# Mutating a minibinder against a Chloroflexota hypoxanthine phosphoribosyltransferase

Target sequence: MNGDIERVLIDEGALAAKVKELAAQISDAYRGVDELVMVCILNGAFRFTADLEAHLSVPYNIDFMSLSSYPTASTKATGEVRVLLDVKNSLHGKHVLIVEDIIDTGYTLNYLYQMLGTKHPASLRSCVMVSKTEMREINIHPDWIGFHVPNEWLVGYGLDWHNRYRMLPYIGVLKPAVYSS

Starting binder, 70 residues: MEAVDAYIGRDAAGTLYLLIAYEDPDTGEVDVEIIRADRALFAEVEVSEAELDPIMRRQYRRLVRRDLRR

Structure prediction before any mutation:
């Protein structure tokens, strides 16, 4: 185990099993639609998105979005969040699924609902790999959640600290000494 | 430079990549960031075009060709 990792929270096998479960539920929910567009929130959700699509049994496309910083109550109020990469294709009349690596306060997901809602999709839902459920500050509920996790600094499976540890095949808890200074 | 496009996909060996295209708004020059999700590595490593197999290199070149459309 990497020396900066306190413990493995969600191992590779558990991640793979959950992804298959979520993909089956998502496929069932979108049965019969012309097209599902998964909007991958970069960079953190790229591995989760790729693994989900490998198990989908409905037609789909992938588009991308990236934000300069995640919204907080302050940035939401002032409009200081910037879209670094917007979706490339029209979402008008399409069924859209936001794919995100983590939710904690809910402000990022709320911003994404508002932003993507202005593009007039036929439906707009979300799938999040991990939820720091006790950290919620607003009343928002992803349509699918992989795991409920404690309020610790998580890395691996796309989750990073300063662009490090993202490639770990598991989700681990980063030792406080690594990020506290 | 500003992000203008992205792509995710697997090469012939099944290795997952994220490609992000950035464009210089003044010159139109396009750079592509290549991120490889290698199970044998636990850190992100910058990857050059020369390390890509033909499948992934084709996708890389499609992103770069945005430069030629200008």

The site on the target, a hypoxanthine phosphoribosyltransferase, comprised a helix bearing Phe46, Arg47, Thr49, Ala50 and Asp51, a strand bearing Ile62 and Phe64, and loops around Leu42, Lys88 and Met167. All structures and binding effects described here were computed, not measured.

## The central strands and their flanks

Round 1 changed binder Asp5 to Leu, Arg10 to Lys and Arg36 to Ile. Asp5 and Arg10 had formed salt bridges with target Lys88 and Asp51, respectively, while Arg36 grazed target Met167. Predicted engagement waned sharply, and no reliable binding pose emerged. Leucine cannot form a salt bridge and lysine has less reach than arginine, but no single mutation could be blamed.

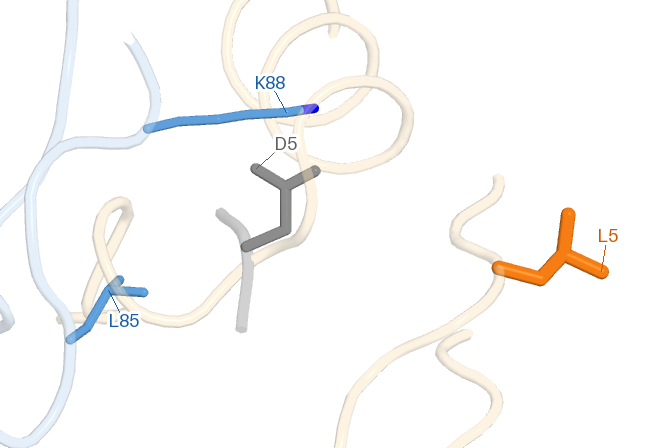
Binder Asp5 to Leu near target Leu85 and Lys88, laid onto the earlier pose, with the old side chain gray, the new one orange and target residues blue. Only one of the repeated predictions is pictured each time, with dashes for its possible hydrogen bonds; the text follows the consensus of the predictions, so the two can differ.

Round 2 changed Ile8 to Gln, at a first-strand position packed against target Thr49, Ala50, Ile62 and Phe64. The computed binding call was a large loss, with no dependable placement of the binder. This largely nonpolar patch probably offered little to satisfy a buried amide.

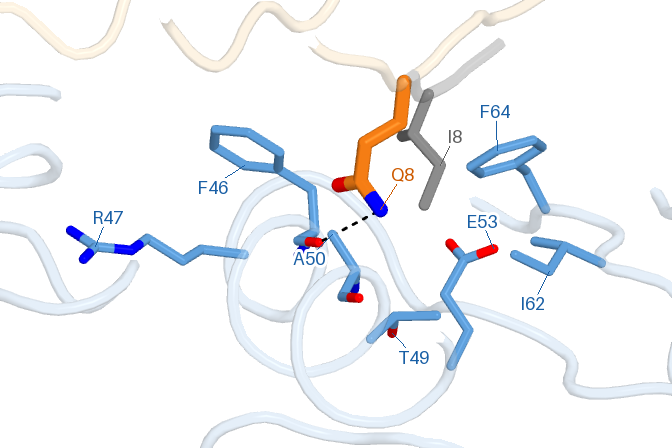
Binder Ile8 to Gln among target Phe46, Thr49, Ala50, Ile62 and Phe64.

Round 3 changed Val4 to Ala and Leu18 to Met. Val4 had brushed target Leu85, and Leu18, on the second strand, rested on target Leu42, Asn43 and Phe46. The predicted outcome was a large loss of affinity. Both replacements kept the same partners, but binder Ile8 lost target Ile62, and binder Arg62 approached the like-charged target Lys88. A small shift in the pose may have been responsible.

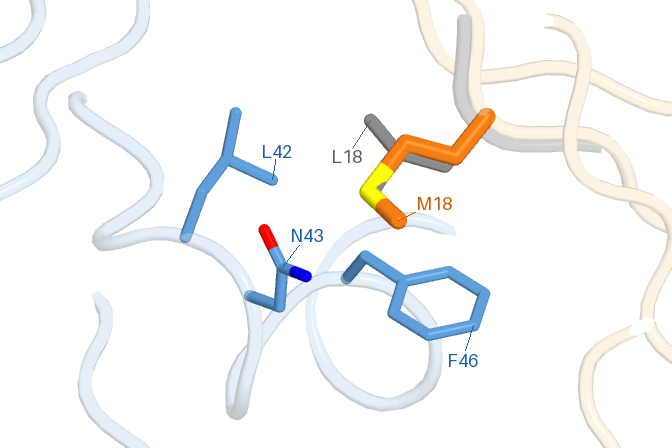
Binder Leu18 to Met beside target Leu42, Asn43 and Phe46.

## The fourth strand and the loop before it

Round 4 changed Glu44 to Tyr. The glutamate had lain against target Arg166 and Met167, forming a salt bridge with the arginine. Modelled engagement waned. Tyrosine kept both neighbors and added target Phe46, but the extra packing apparently did not repay the lost charge pair.

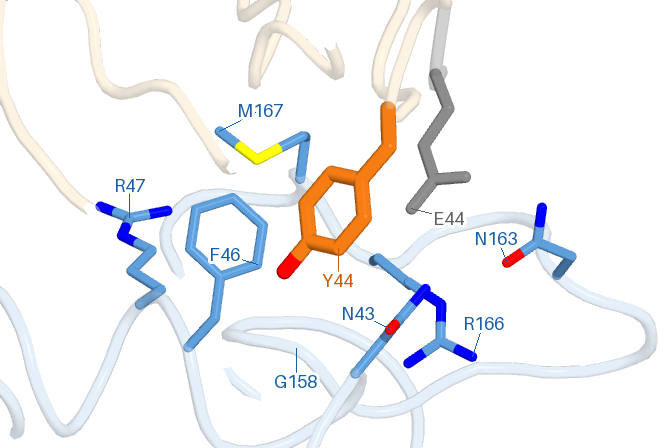
Binder Glu44 to Tyr near target Phe46, Arg166 and Met167.

Round 5 changed Arg39 to Ala, Leu41 to Ala and Asp67 to Asn. Arg39 had paired with target Glu12 but also sat near the positive target Arg47. Leu41 skimmed target Met167, and Asp67, on the binder's helix, had no lasting contact. The computed call was a gain, and this variant became the running best. Both alanines touched the target only lightly, while Asn67 hydrogen-bonded to target Lys88. That bond or relief of the arginine repulsion could have outweighed the lost salt bridge.

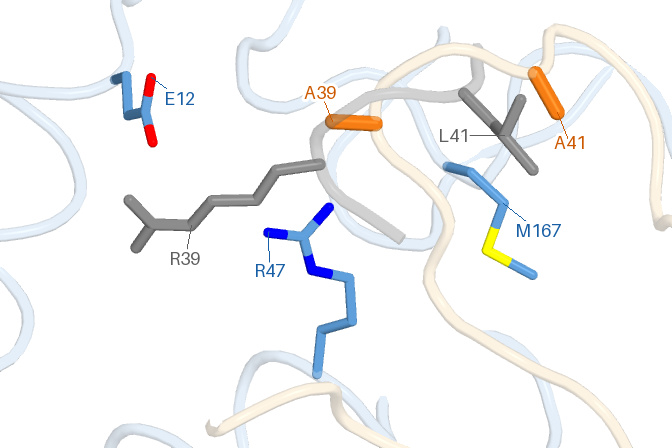
Binder Arg39 to Ala and Leu41 to Ala, with target Glu12, Arg47 and Met167.

Round 6 changed binder Glu46 to Arg and Gln59 to Lys, neither position having a steady target contact. The predicted outcome was a gain of affinity, and both mutations joined the running best. The new side chains also stayed clear of the target. Elsewhere, binder Phe42 gained a backbone hydrogen bond with target Met167, binder Ala37 settled against that methionine, and binder Glu44 reached target Phe46. The effect was presumably indirect, perhaps through better seating of the fourth strand.

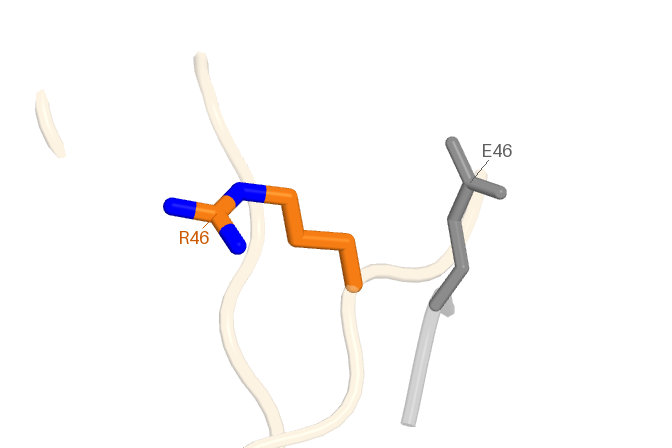
Binder Glu46 to Arg, with no target residue close enough to be drawn.

## The Lys88 and Arg166 edges of the target

Round 7 changed Val4 to Leu, Asp5 to Trp and Asn67 back to Asp. Val4 had grazed target Leu85 and Lys88, Asp5 lay against that lysine, and Asn67 hydrogen-bonded to it. Predicted engagement fell steeply. Leu4 and Trp5 kept the old partners, but Asp67 made no steady contact, and binder Phe42 lost its backbone bond to target Met167. Weaker polar anchoring at both edges may have contributed.

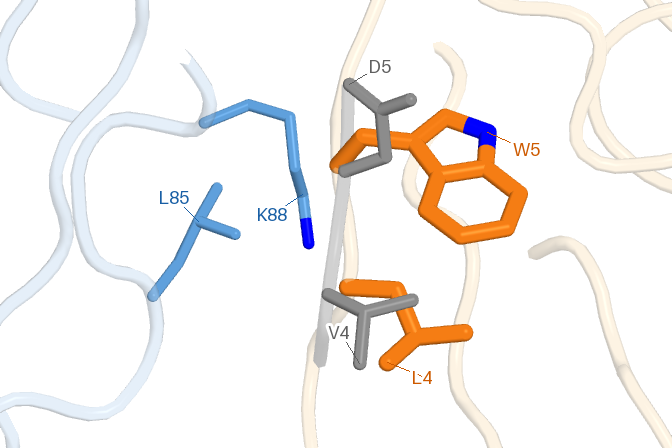
Binder Asp5 to Trp and Val4 to Leu beside target Leu85 and Lys88.

Round 8 changed Phe42 to Gly, Glu44 to Trp and Asn67 to His. Besides its backbone bond, Phe42 had packed against target Leu168 and Pro169. Glu44 held target Arg166 and hydrogen-bonded to target Asn43, while Asn67 held target Lys88. The modelled call was a large loss. Trp44 spread over more of the target, but Gly42 made only glancing contact and His67 nothing steady. All three positions had lost their polar bonds, so the cause could not be assigned.

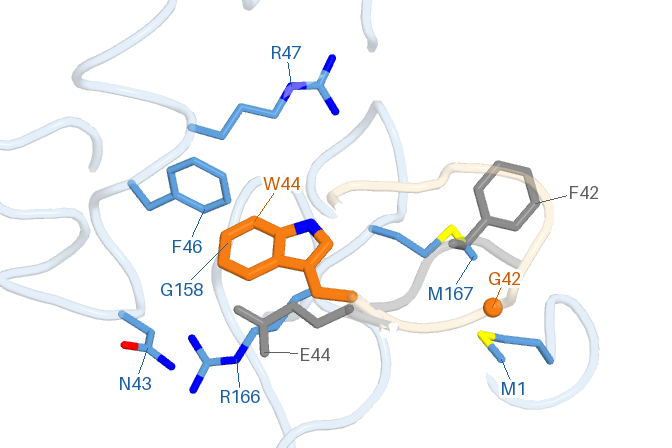
Binder Glu44 to Trp and Phe42 to Gly near target Asn43, Phe46, Arg166 and Met167.

## The patch between target Phe46 and Phe64

Round 9 changed Ile8 to Trp and Asp38 to Tyr. Ile8 by then touched target Phe46 as well as its original partners, whereas Asp38 only brushed target Met167. The predicted outcome was a large loss of affinity, and the complex could not be modelled with confidence. Tryptophan was plausibly too bulky for this patch, although Tyr38 may have shared responsibility.

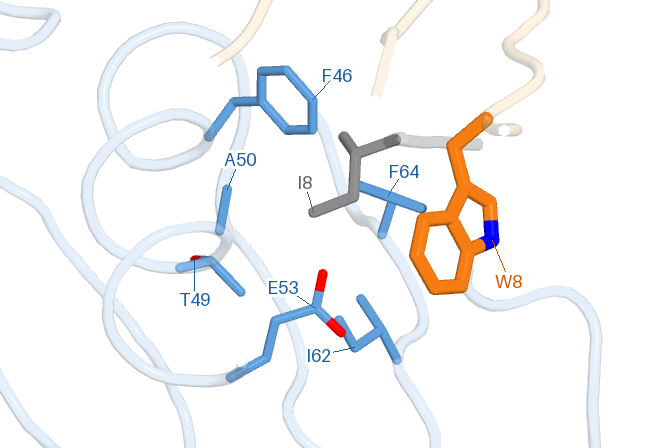
Binder Ile8 to Trp among target Phe46, Thr49, Ala50, Ile62 and Phe64.

Round 10 changed the same Ile8 to Met, together with Ala43 to Tyr, where the alanine had skimmed target Met167. Computed engagement waned. Met8 kept most of the patch but missed target Ile62. Tyr43 hydrogen-bonded to target Arg164, while the neighboring Phe42 lost its backbone bond. Either mutation could have been at fault, but the rounds at position 8 were consistent with a preference for a compact, branched hydrophobic side chain.

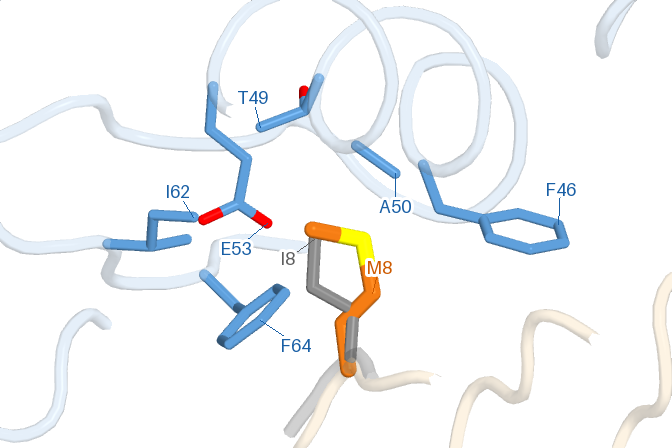
Binder Ile8 to Met with target Phe46, Thr49, Ala50, Ile62 and Phe64.

## The target loop around Met167

Round 11 changed only Glu44 to Trp, replacing the polar partner of target Asn43 and Arg166. The predicted call was a large loss. Tryptophan packed against both residues and against target Phe46, Gly158 and Met167, but the salt bridge and hydrogen bond disappeared, as did the backbone bond of binder Phe42. As in round 4, aromatic bulk seemed a poor substitute for the carboxylate. This mutation alone could have accounted for round 8.

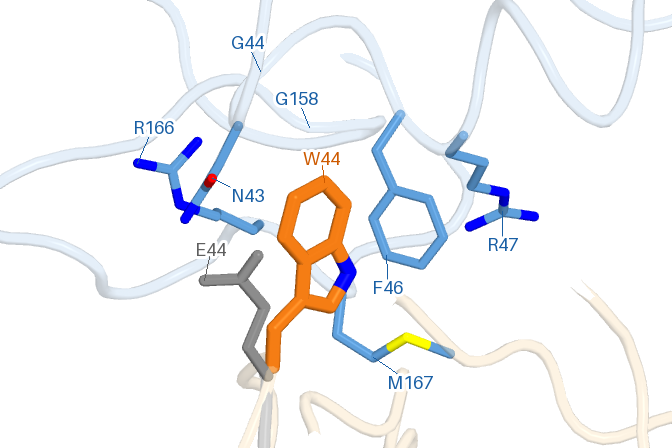
Binder Glu44 to Trp near target Asn43, Phe46, Gly158, Arg166 and Met167.

Round 12 changed Tyr7 to Leu, Leu18 to Phe and Phe42 to Gln. Tyr7 had grazed target Phe64, Leu18 rested on target Leu42, Asn43 and Phe46, and Phe42 lay along target Met167 to Pro169. The predicted outcome was a large loss of affinity, without a credible pose. Crowding at position 18 was one possibility, but the mutations could not be separated.

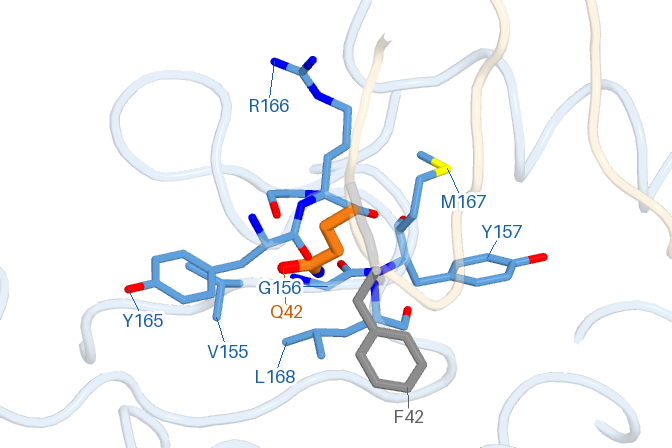
Binder Phe42 to Gln, laid onto the earlier pose, near target Tyr165, Arg166, Met167 and Leu168.

Round 13 changed only Phe42 to Gly, removing the ring that lay against target Leu168 and Pro169. Predicted engagement intensified, and the variant became the running best. Gly42 formed backbone hydrogen bonds with target Tyr165, Arg166 and Met167. Without a side chain, the strand could probably lie closer to this loop. The same glycine had not formed these bonds in round 8, suggesting that the benefit depended on its surroundings, possibly on Glu44.

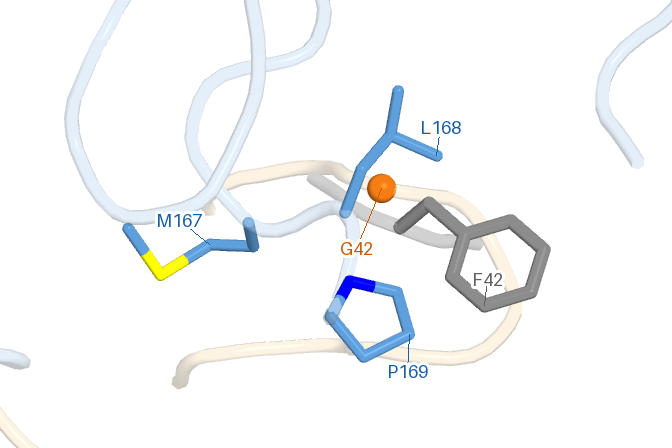
Binder Phe42 to Gly beside target Met167, Leu168 and Pro169.

## The binder's helix and the target helix around Ala50

Round 14 changed Leu63 to Phe, at a binder helix position with no persistent target contact. The computed call was essentially no change, and the running best was kept. Phe63 also stayed off the target, which probably explained the result. Binder Asp5 regained its salt bridge with target Lys88, without evident benefit.

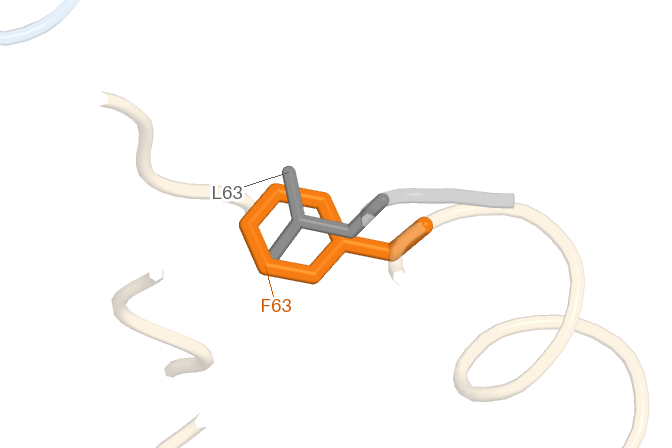
Binder Leu63 to Phe, with no target residue near enough to be drawn.

Round 15 changed Ala6 to Gln, Arg10 to Tyr and Leu16 to Glu. Ala6 had rested on target Phe64, Arg10 paired with target Asp51, and Leu16 covered target Phe46, Arg47 and Ala50. The predicted outcome was a large loss of affinity, and no trustworthy pose was found. Placing polar groups on nonpolar surfaces while removing a salt bridge offered several likely causes.

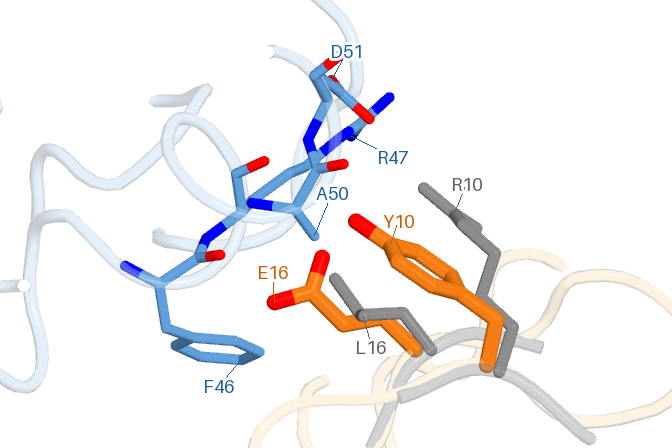
Binder Leu16 to Glu and Arg10 to Tyr, laid onto the earlier pose, with target Phe46, Arg47, Ala50 and Asp51.

Round 16 changed the same Leu16 to Phe, together with Ala39 to Ser, where the alanine had brushed target Met167 to Pro169. Modelled engagement waned, and neither mutation was kept. Phe16 retained the leucine's partners and Ser39 remained peripheral, but binder Ile8 lost target Ile62. The larger ring may have nudged the binder's sheet off that part of the patch.

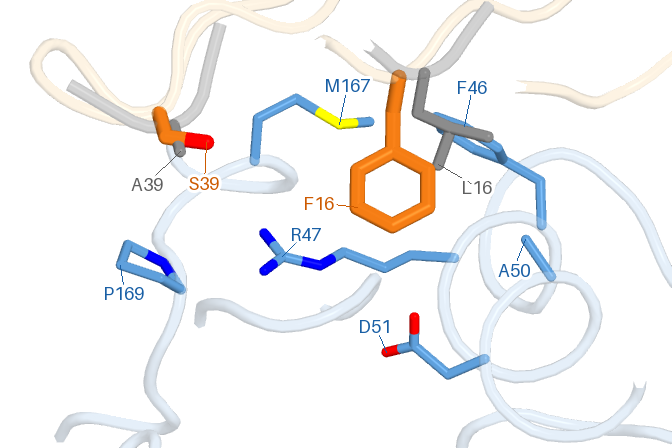
Binder Leu16 to Phe and Ala39 to Ser near target Phe46, Arg47, Ala50, Met167 and Pro169.

## What the predictions favored

The best design overall came from round 13 and carried Arg39 to Ala, Leu41 to Ala, Phe42 to Gly, Glu46 to Arg, Gln59 to Lys and Asp67 to Asn. It had a confidently modelled interface and was predicted to bind far better than the start.

Final binder: MEAVDAYIGRDAAGTLYLLIAYEDPDTGEVDVEIIRADAAAGAEVRVSEAELDPIMRRKYRRLVRRNLRR

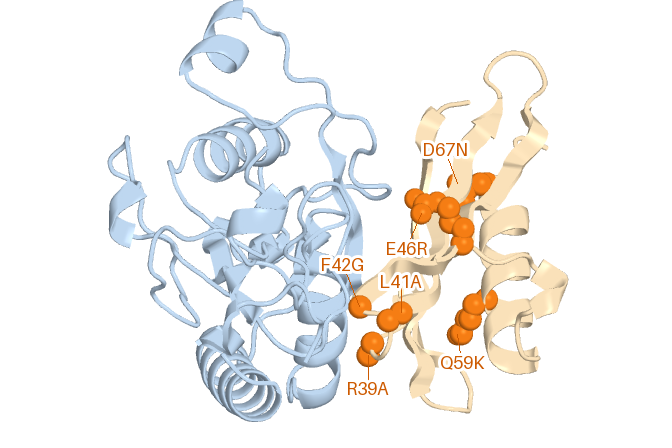
The whole final complex, with the target pale blue, the binder pale orange and side chains that differ from the start as orange spheres.

The predictions favored a hydrophobic center of moderately sized side chains: binder Ile8 between target Phe46 and Phe64, with binder Leu16 and Leu18 also against target Phe46. Along the target's Met167 loop, they favored Gly42 for backbone hydrogen bonding and Glu44 for pairing with target Arg166 and Asn43. The evidence was clearest at positions 8, 42 and 44, which were each mutated alone.

Support was less direct for binder Arg10 against target Asp51, Asp5 and Asn67 beside target Lys88, alanines at 39 and 41, and the outlying Arg46 and Lys59. The predictions argued against polar or oversized side chains in the center, and against trading the carboxylate at binder position 44 for an aromatic ring, even one that touched more of the target.